# Tuning a helical minibinder against a Nostoc pentapeptide repeat protein

The target, a pentapeptide repeat-containing protein from Nostoc sp.: MPANLSNADLSYSIMTNTNLVGAFYNSETIFPNGTDLSKAIYLDSGANLSNIFFTKINLSRVNLSNTNLSNSILKYIDLSYANLSNANLTNANLEGAILDGANLEGAIFCTTIMPNGSVRNN

The starting design, a 91-residue minibinder: MTEEEKRERRERLRSEALNILSQIYDEADDDELEEEIEMLAHLVRRAEDDPGDAREALEMARRIAKKSRKNPDLYRDVEEILKGLIKLSED

The two are predicted to dock like this:
Amino acid sequence: MPANLSNADLSYSIMTNTNLVGAFYNSETIFPNGTDLSKAIYLDSGANLSNIFFTKINLSRVNLSNTNLSNSILKYIDLSYANLSNANLTNANLEGAILDGANLEGAIFCTTIMPNGSVRNN
Amino acid sequence: MTEEEKRERRERLRSEALNILSQIYDEADDDELEEEIEMLAHLVRRAEDDPGDAREALEMARRIAKKSRKNPDLYRDVEEILKGLIKLSED
């Protein structure tokens, strides 16, 4: 499972030679100086998350407004109460995802596989 | 092939690889394989930006395939796609 570092305060952590491949963080995450984030995933409003592979993870209540989620695999993801306003879900696969309470206002659905397996075009 | 055509080809190959990895993930019956497929998918996603990541993804796919008793054809398909991505990055 990729590490979820969202909202974490790691300012006093020893992270020398830590492998952050596939870990995700947001604007609230605090890293020690010099942490290499080149292989980690920024997961917050406006992020480019095209082609992301997020299966069976819990992102309930996360802010993903205005994100590019095109061509992503989001199967069985928990996005309950998440903010997906104006997100681009073109060609995204949400099969089995939980969207209860999510804000989908302005989101783009084009050839999007919805939680029940049906294809949605706005 | 124009640069726009190469970019579109790379995107289609990357998307195809991720769809195949999703199928392998669905059939995985242990947590370690699931985690490995997630990491491999991350490298495949990065392959558009860095041909070194495509080569790393190919090496990882081969290691996973050697350990797996399931889906040899799907791993072979992923490996061929990754080879194609590497070639497009070299042209």

The site on the target combines strands and loops. The binder's first helix lies across target Asn51, Phe53 and Ile73, while its second also covers Phe53 and reaches the loops bearing Val21 and Asn48. Target Lys39, Lys56 and Lys75 pair with acidic binder residues.

Every structure and binding outcome described here comes from computational prediction, not measurement. Each mutant is made from the best design so far and compared with it, and its substitutions are carried forward only if it does better.

## The starting contacts of the two helices

The first mutant changes binder methionine 39 to arginine and arginine 45 to leucine. Met39 rests against target Val21, while Arg45 hydrogen-bonds to the backbone of target Asn48 and Ser50 and lies against Asn51 and Ile52. Predicted affinity falls sharply. No reliable binding arrangement emerges. Leucine cannot make those side-chain hydrogen bonds, and a charge may suit Val21 poorly, but either substitution could be responsible.

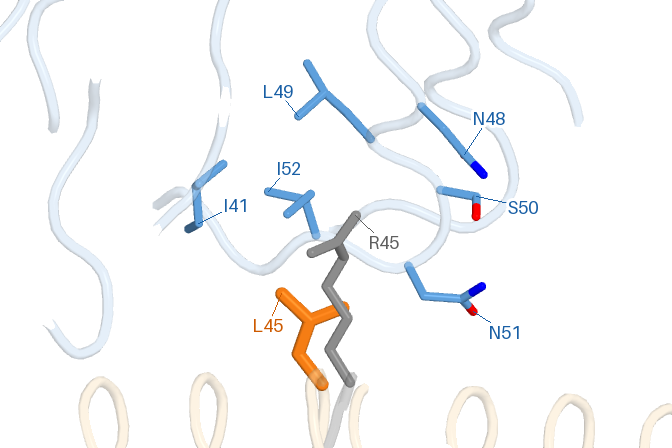
Arginine 45 to leucine near target Asn48, Ser50 and Ile52, with the old side chain gray, the new one orange and target residues blue. Only one of the repeated predictions is pictured each time, with dashes for its possible hydrogen bonds; the text follows the consensus of the predictions, so the two can differ.

Next come glutamate 11 to asparagine, leucine 43 to histidine and arginine 46 to methionine. Glu11 hydrogen-bonds to target Asn51 and Asn71, Leu43 grazes target Val21, and Arg46 bonds to the backbone of target Ser38 while lying against Lys39. The modelled interface improves, and all three are carried forward. Asn11 keeps the bond to Asn51, His43 settles against Val21, and Met46 still covers Lys39. Removing a positive charge beside that lysine plausibly helps, though its share cannot be separated.

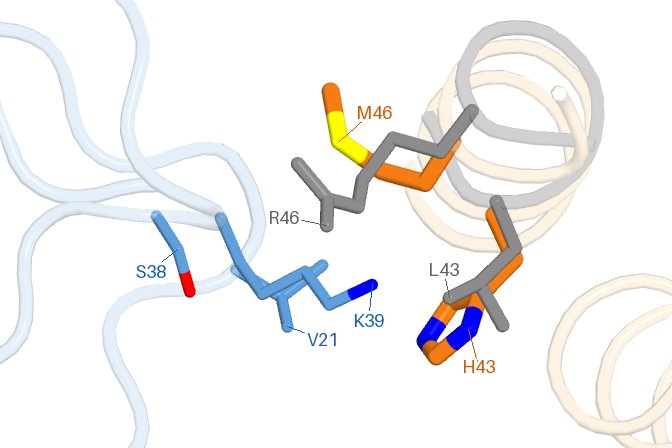
Arginine 46 to methionine and leucine 43 to histidine, with target Val21, Ser38 and Lys39.

Another mutant combines asparagine 11 to glutamine, aspartate 26 to glutamate and alanine 41 to valine. Asn11 bonds to target Asn51, Asp26 forms a salt bridge with target Lys75, and Ala41 sits against target Phe53. The combination is predicted to be strongly deleterious, and the binder cannot be placed with confidence. Each side chain grows, so crowding is a possible cause.

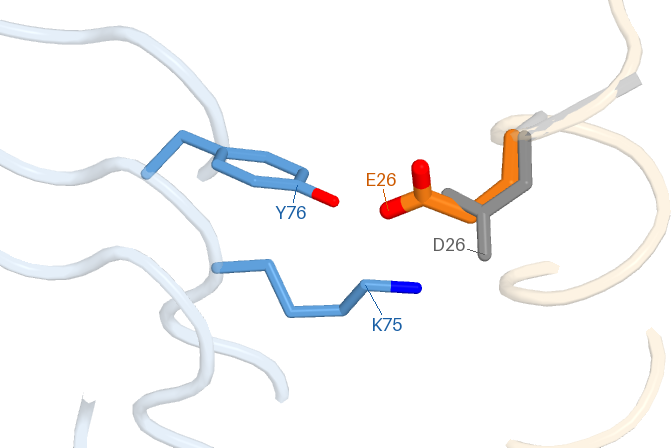
Aspartate 26 to glutamate near target Lys75 and Tyr76, with the mutant superimposed on the earlier design's pose.

## The face of the first helix

Leucine 18 to valine shortens a side chain that leans on target Asn51. The modelled interaction gets weaker. Val18 only brushes target Asn51, Phase53 and Ile73, which suggests that in this design it fills the space less well.

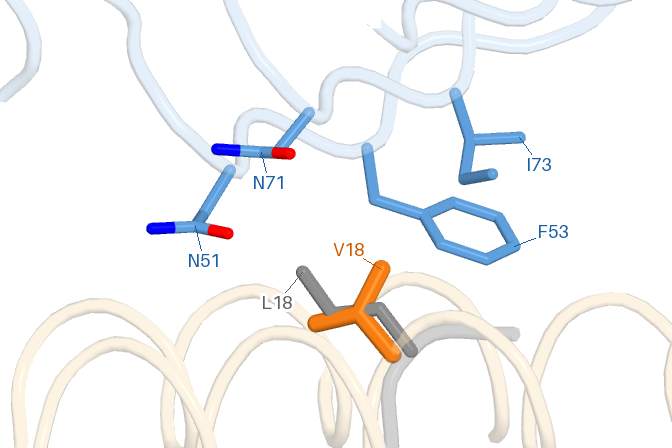
Leucine 18 to valine, with target Asn51, Phe53 and Ile73.

Serine 15 to alanine removes a hydroxyl from a residue in light contact with target Asn51 and Asn71. The substitution is predicted to be neutral. Ala15 rests against Asn71, so the hydroxyl seems to add little.

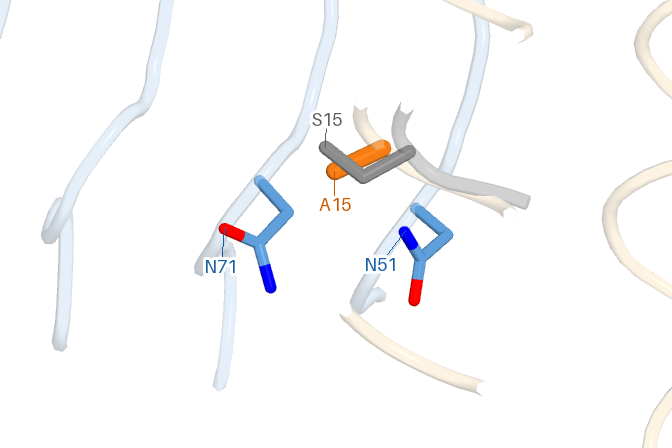
Serine 15 to alanine, beside target Asn51 and Asn71.

Tyrosine 25 to phenylalanine alters a ring that lies on target Phe53, Thr55 and Lys56 and hydrogen-bonds to Thr55. Predicted affinity is about unchanged. Phe25 loses the bond but keeps the packing, implying that the ring matters more than its hydroxyl.

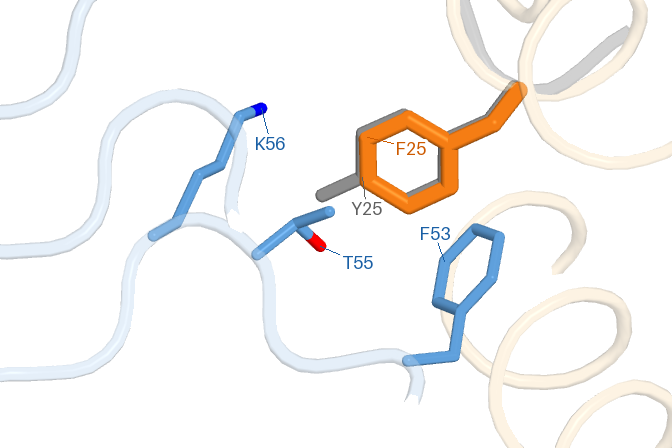
Tyrosine 25 to phenylalanine, with target Phe53, Thr55 and Lys56.

## The target's Asn48 loop and neighbouring strands

Arginine 45 to tyrosine replaces the residue that bonds to the backbone of target Asn48 and Ser50. Predicted affinity rises, and this becomes the best design so far. Tyr45 keeps the Asn48 backbone bond and lies along target Leu49, Ser50, Asn51 and Ile52. Binder Glu48 also gains a hydrogen bond to target Asn48. Tyrosine probably suits this loop because it offers both a broad packing surface and a polar tip.

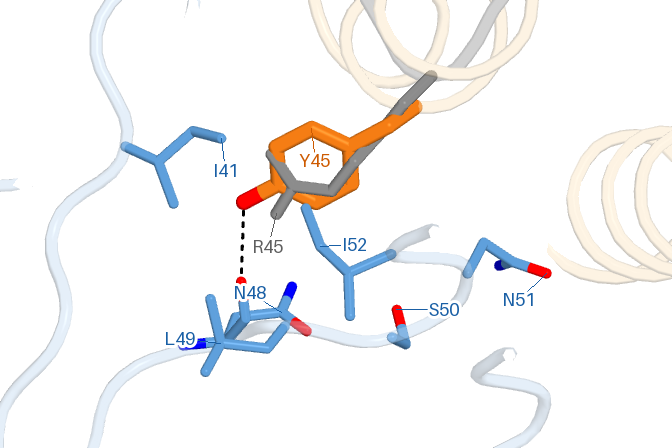
Arginine 45 to tyrosine, along the target loop from Asn48 to Ile52.

Arginine 14 to asparagine, serine 22 to aspartate and methionine 46 to alanine are tried together. Arg14 touches target Asn51, Ser22 touches target Ile73 and bonds to Lys75, and Met46 covers target Lys39. The modelled interface is about as good as before. Asn14 keeps its contact and Asp22 forms a salt bridge with Lys75, but Ala46 scarcely reaches Lys39, and binder His42 loses contacts with target Lys39 and Ile41. Gains and losses may cancel.

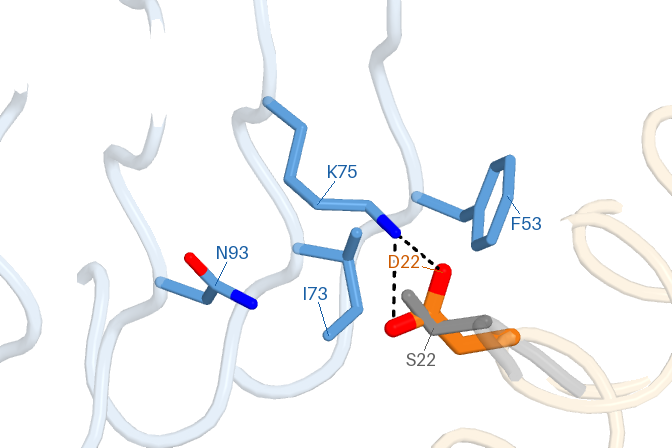
Serine 22 to aspartate, with target Phe53, Ile73 and Lys75.

The next mutant carries arginine 14 to tryptophan, tyrosine 25 to leucine and aspartate 26 to glutamate. Arg14 meets target Asn51, Tyr25 meets target Phe53 and Thr55, and Asp26 pairs with target Lys75. The modelled interaction gets much weaker, leaving no trustworthy arrangement to inspect. Losing the ring or adding a bulky tryptophan could hurt. Glu26 appears in an earlier large loss too, but is not tested alone.

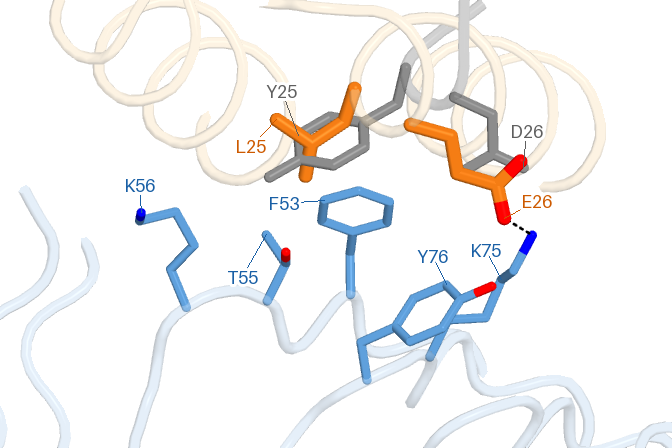
Tyrosine 25 to leucine and aspartate 26 to glutamate, with target Phe53, Thr55 and Lys75.

## The rim of the site

Aspartate 50 to glutamate and aspartate 53 to serine alter binder residues that each form a salt bridge with target Lys39. The pair is predicted to be neutral. Glu50 merely skims target Ser38 and Ser53 makes no lasting contact, while binder Asn11, Glu38 and His42 gain hydrogen bonds. The bridges may be dispensable, or those bonds may compensate.

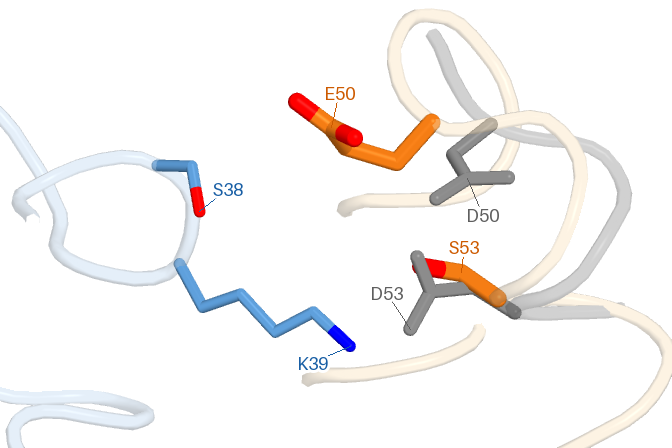
Aspartate 50 to glutamate and aspartate 53 to serine, near target Ser38 and Lys39.

Serine 15 to histidine changes a residue that now touches target Asn71 and bonds through its own backbone to target Asn51. The modelled interface deteriorates. His15 bonds to the backbone of Asn71, but binder Glu48 loses its bond to target Asn48. Since alanine is tolerated here, the larger ring may be nudging the binder out of position.

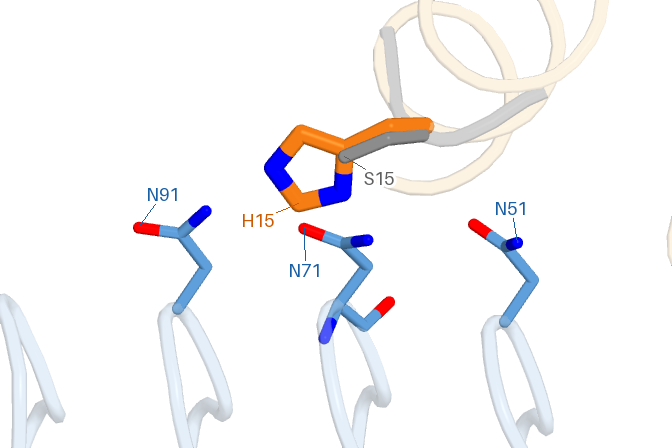
Serine 15 to histidine, with target Asn51, Asn71 and Asn91.

Glutamate 48 to threonine replaces the binder side chain that hydrogen-bonds to target Asn48. Predicted affinity falls steeply. Thr48 has no stable contact with the target. As this is the only substitution, it suggests that glutamate's reach or charge matters here.

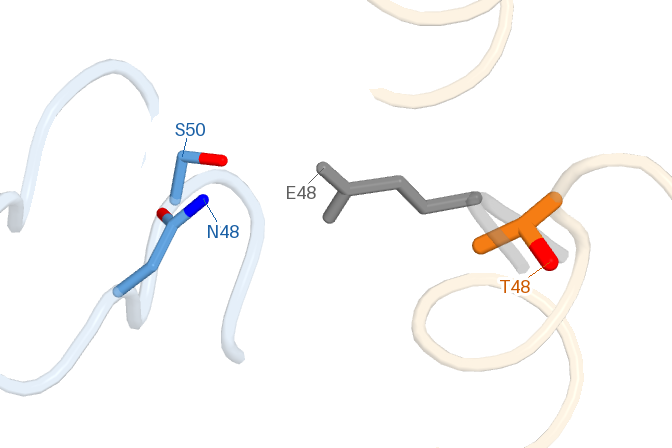
Glutamate 48 to threonine, near target Asn48 and Ser50.

## Across both helices and the binder's amino terminus

Leucine 18 to valine now comes with methionine 46 to leucine. Leu18 lies against target Asn51 and Phe53, and Met46 against target Lys39. The pair is predicted to be beneficial, and both are kept. Val18 now meets target Ile73, Leu46 still covers Lys39, and binder Asn11 and Glu38 regain hydrogen bonds to target Asn51 and Thr55, respectively. Valine alone is unfavorable in the earlier design, so the difference may come from Leu46 or from the presence of Tyr45.

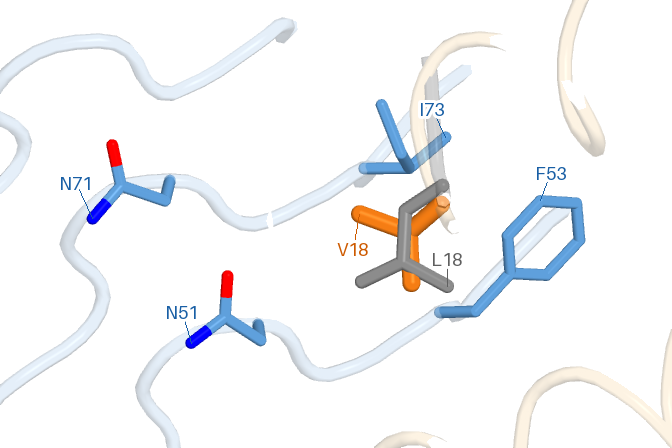
Leucine 18 to valine, among target Asn51, Phe53, Asn71 and Ile73.

Arginine 14 to tyrosine, leucine 46 to valine and glutamate 48 to alanine change residues that contact target Asn51, Lys39 and Asn48, respectively. The modelled interface deteriorates greatly. Tyr14 and Val46 keep their partners, but Ala48 has none, and binder Asn11 and Ser15 lose their bonds to Asn51. This fits a need for Glu48, although the other substitutions may contribute.

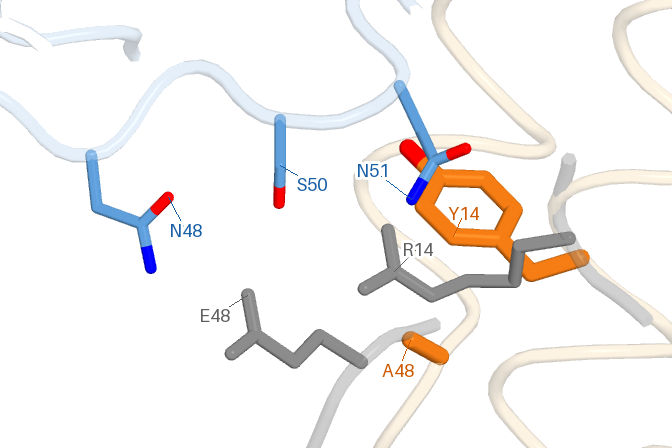
Arginine 14 to tyrosine and glutamate 48 to alanine, with target Asn48, Ser50 and Asn51.

Methionine 1 to leucine changes the binder's first residue, which has no persistent contact with the target. Predicted affinity holds steady. Leu1 makes no lasting contact either, which probably explains the result.

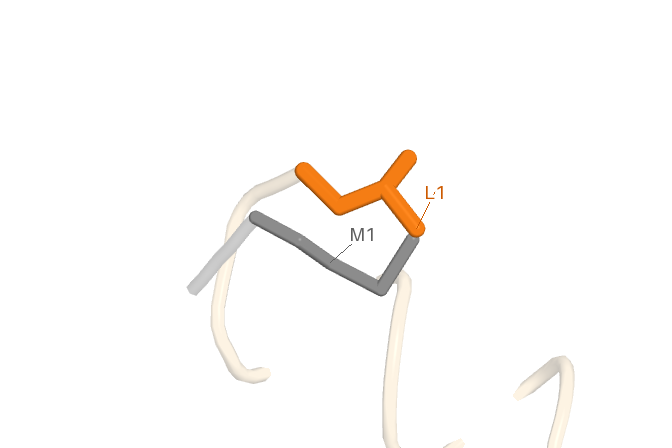
Methionine 1 to leucine, with no target residue near enough to draw.

Tyrosine 45 to lysine, glutamate 48 to asparagine and aspartate 53 to lysine follow. Tyr45 and Glu48 both bond to target Asn48, and Asp53 pairs with target Lys39. This mutant is predicted to be highly deleterious. Lys45 still lies on target Leu49 and Ile52 but bonds to the Ser50 backbone instead. The binder's new asparagine finds no steady partner, and its Lys53 only grazes target Ser38. Losing the hold on target Asn48 is a likely cause, perhaps compounded by positive charge near Lys39.

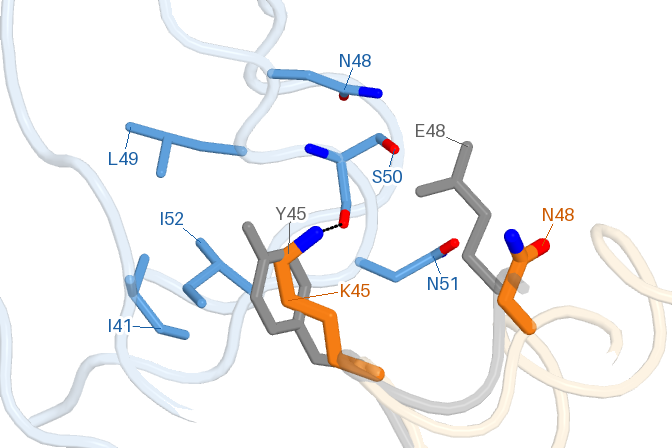
Tyrosine 45 to lysine and glutamate 48 to asparagine, with target Asn48, Leu49, Ser50 and Ile52.

Serine 22 to lysine is paired with alanine 41 to glutamine. Ser22 touches target Ile73 and bonds to Lys75, while Ala41 sits against target Phe53. The modelled interaction gets far weaker. Both new side chains contact Phe53, and Lys22 bonds to the backbone of target Asn71, yet binder Asn11, Arg14 and Ser15 all lose contacts with target Asn51. The added bulk may shift the helices, and lysine may be unwelcome near Lys75.

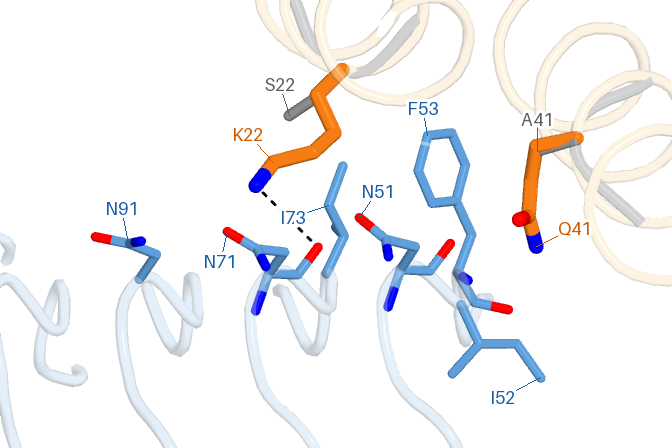
Serine 22 to lysine and alanine 41 to glutamine near target Ile52, Phe53, Asn71 and Ile73, with the old binder superimposed on the new pose.

## The whole interface

The best design overall: MTEEEKRERRNRLRSEAVNILSQIYDEADDDELEEEIEMLAHHVYLAEDDPGDAREALEMARRIAKKSRKNPDLYRDVEEILKGLIKLSED

It carries glutamate 11 to asparagine, leucine 18 to valine, leucine 43 to histidine, arginine 45 to tyrosine and arginine 46 to leucine. It is predicted to be far better than the starting design, and its interface is modelled with confidence.

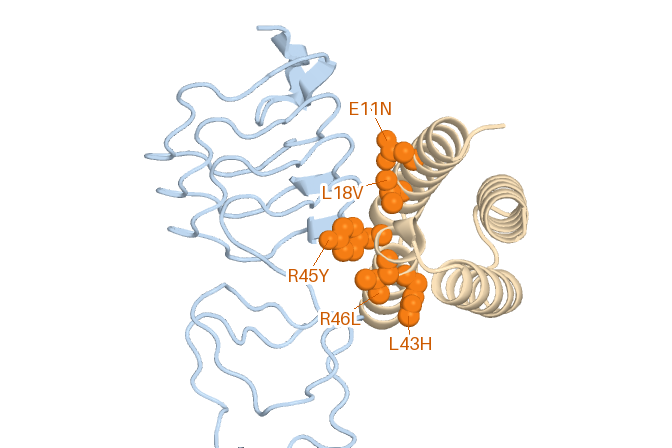
The final complex, with the target pale blue, the binder pale orange and side chains that differ from the start as orange spheres.

The predictions favor a binder that holds the target's Asn48 loop with tyrosine at position 45 and glutamate at 48, each supported by a single substitution. Over target Phe53 and Thr55, they favor an aromatic ring at binder position 25, with or without a hydroxyl. Beside target Lys39, they lean toward an uncharged side chain such as leucine at 46, though that evidence comes from combined substitutions. The best design also keeps Asn11 at target Asn51, His42 against the target's Val21 and Lys39 loops, and Asp26 and Glu34 paired with target Lys75 and Lys56.

The predictions also favor serine or alanine at binder position 15, while the choice between leucine and valine at 18 appears to depend on the rest of the design. They argue against shorter, uncharged replacements for Glu48 and, less certainly, against long side chains at 22 and 41 or glutamate at 26.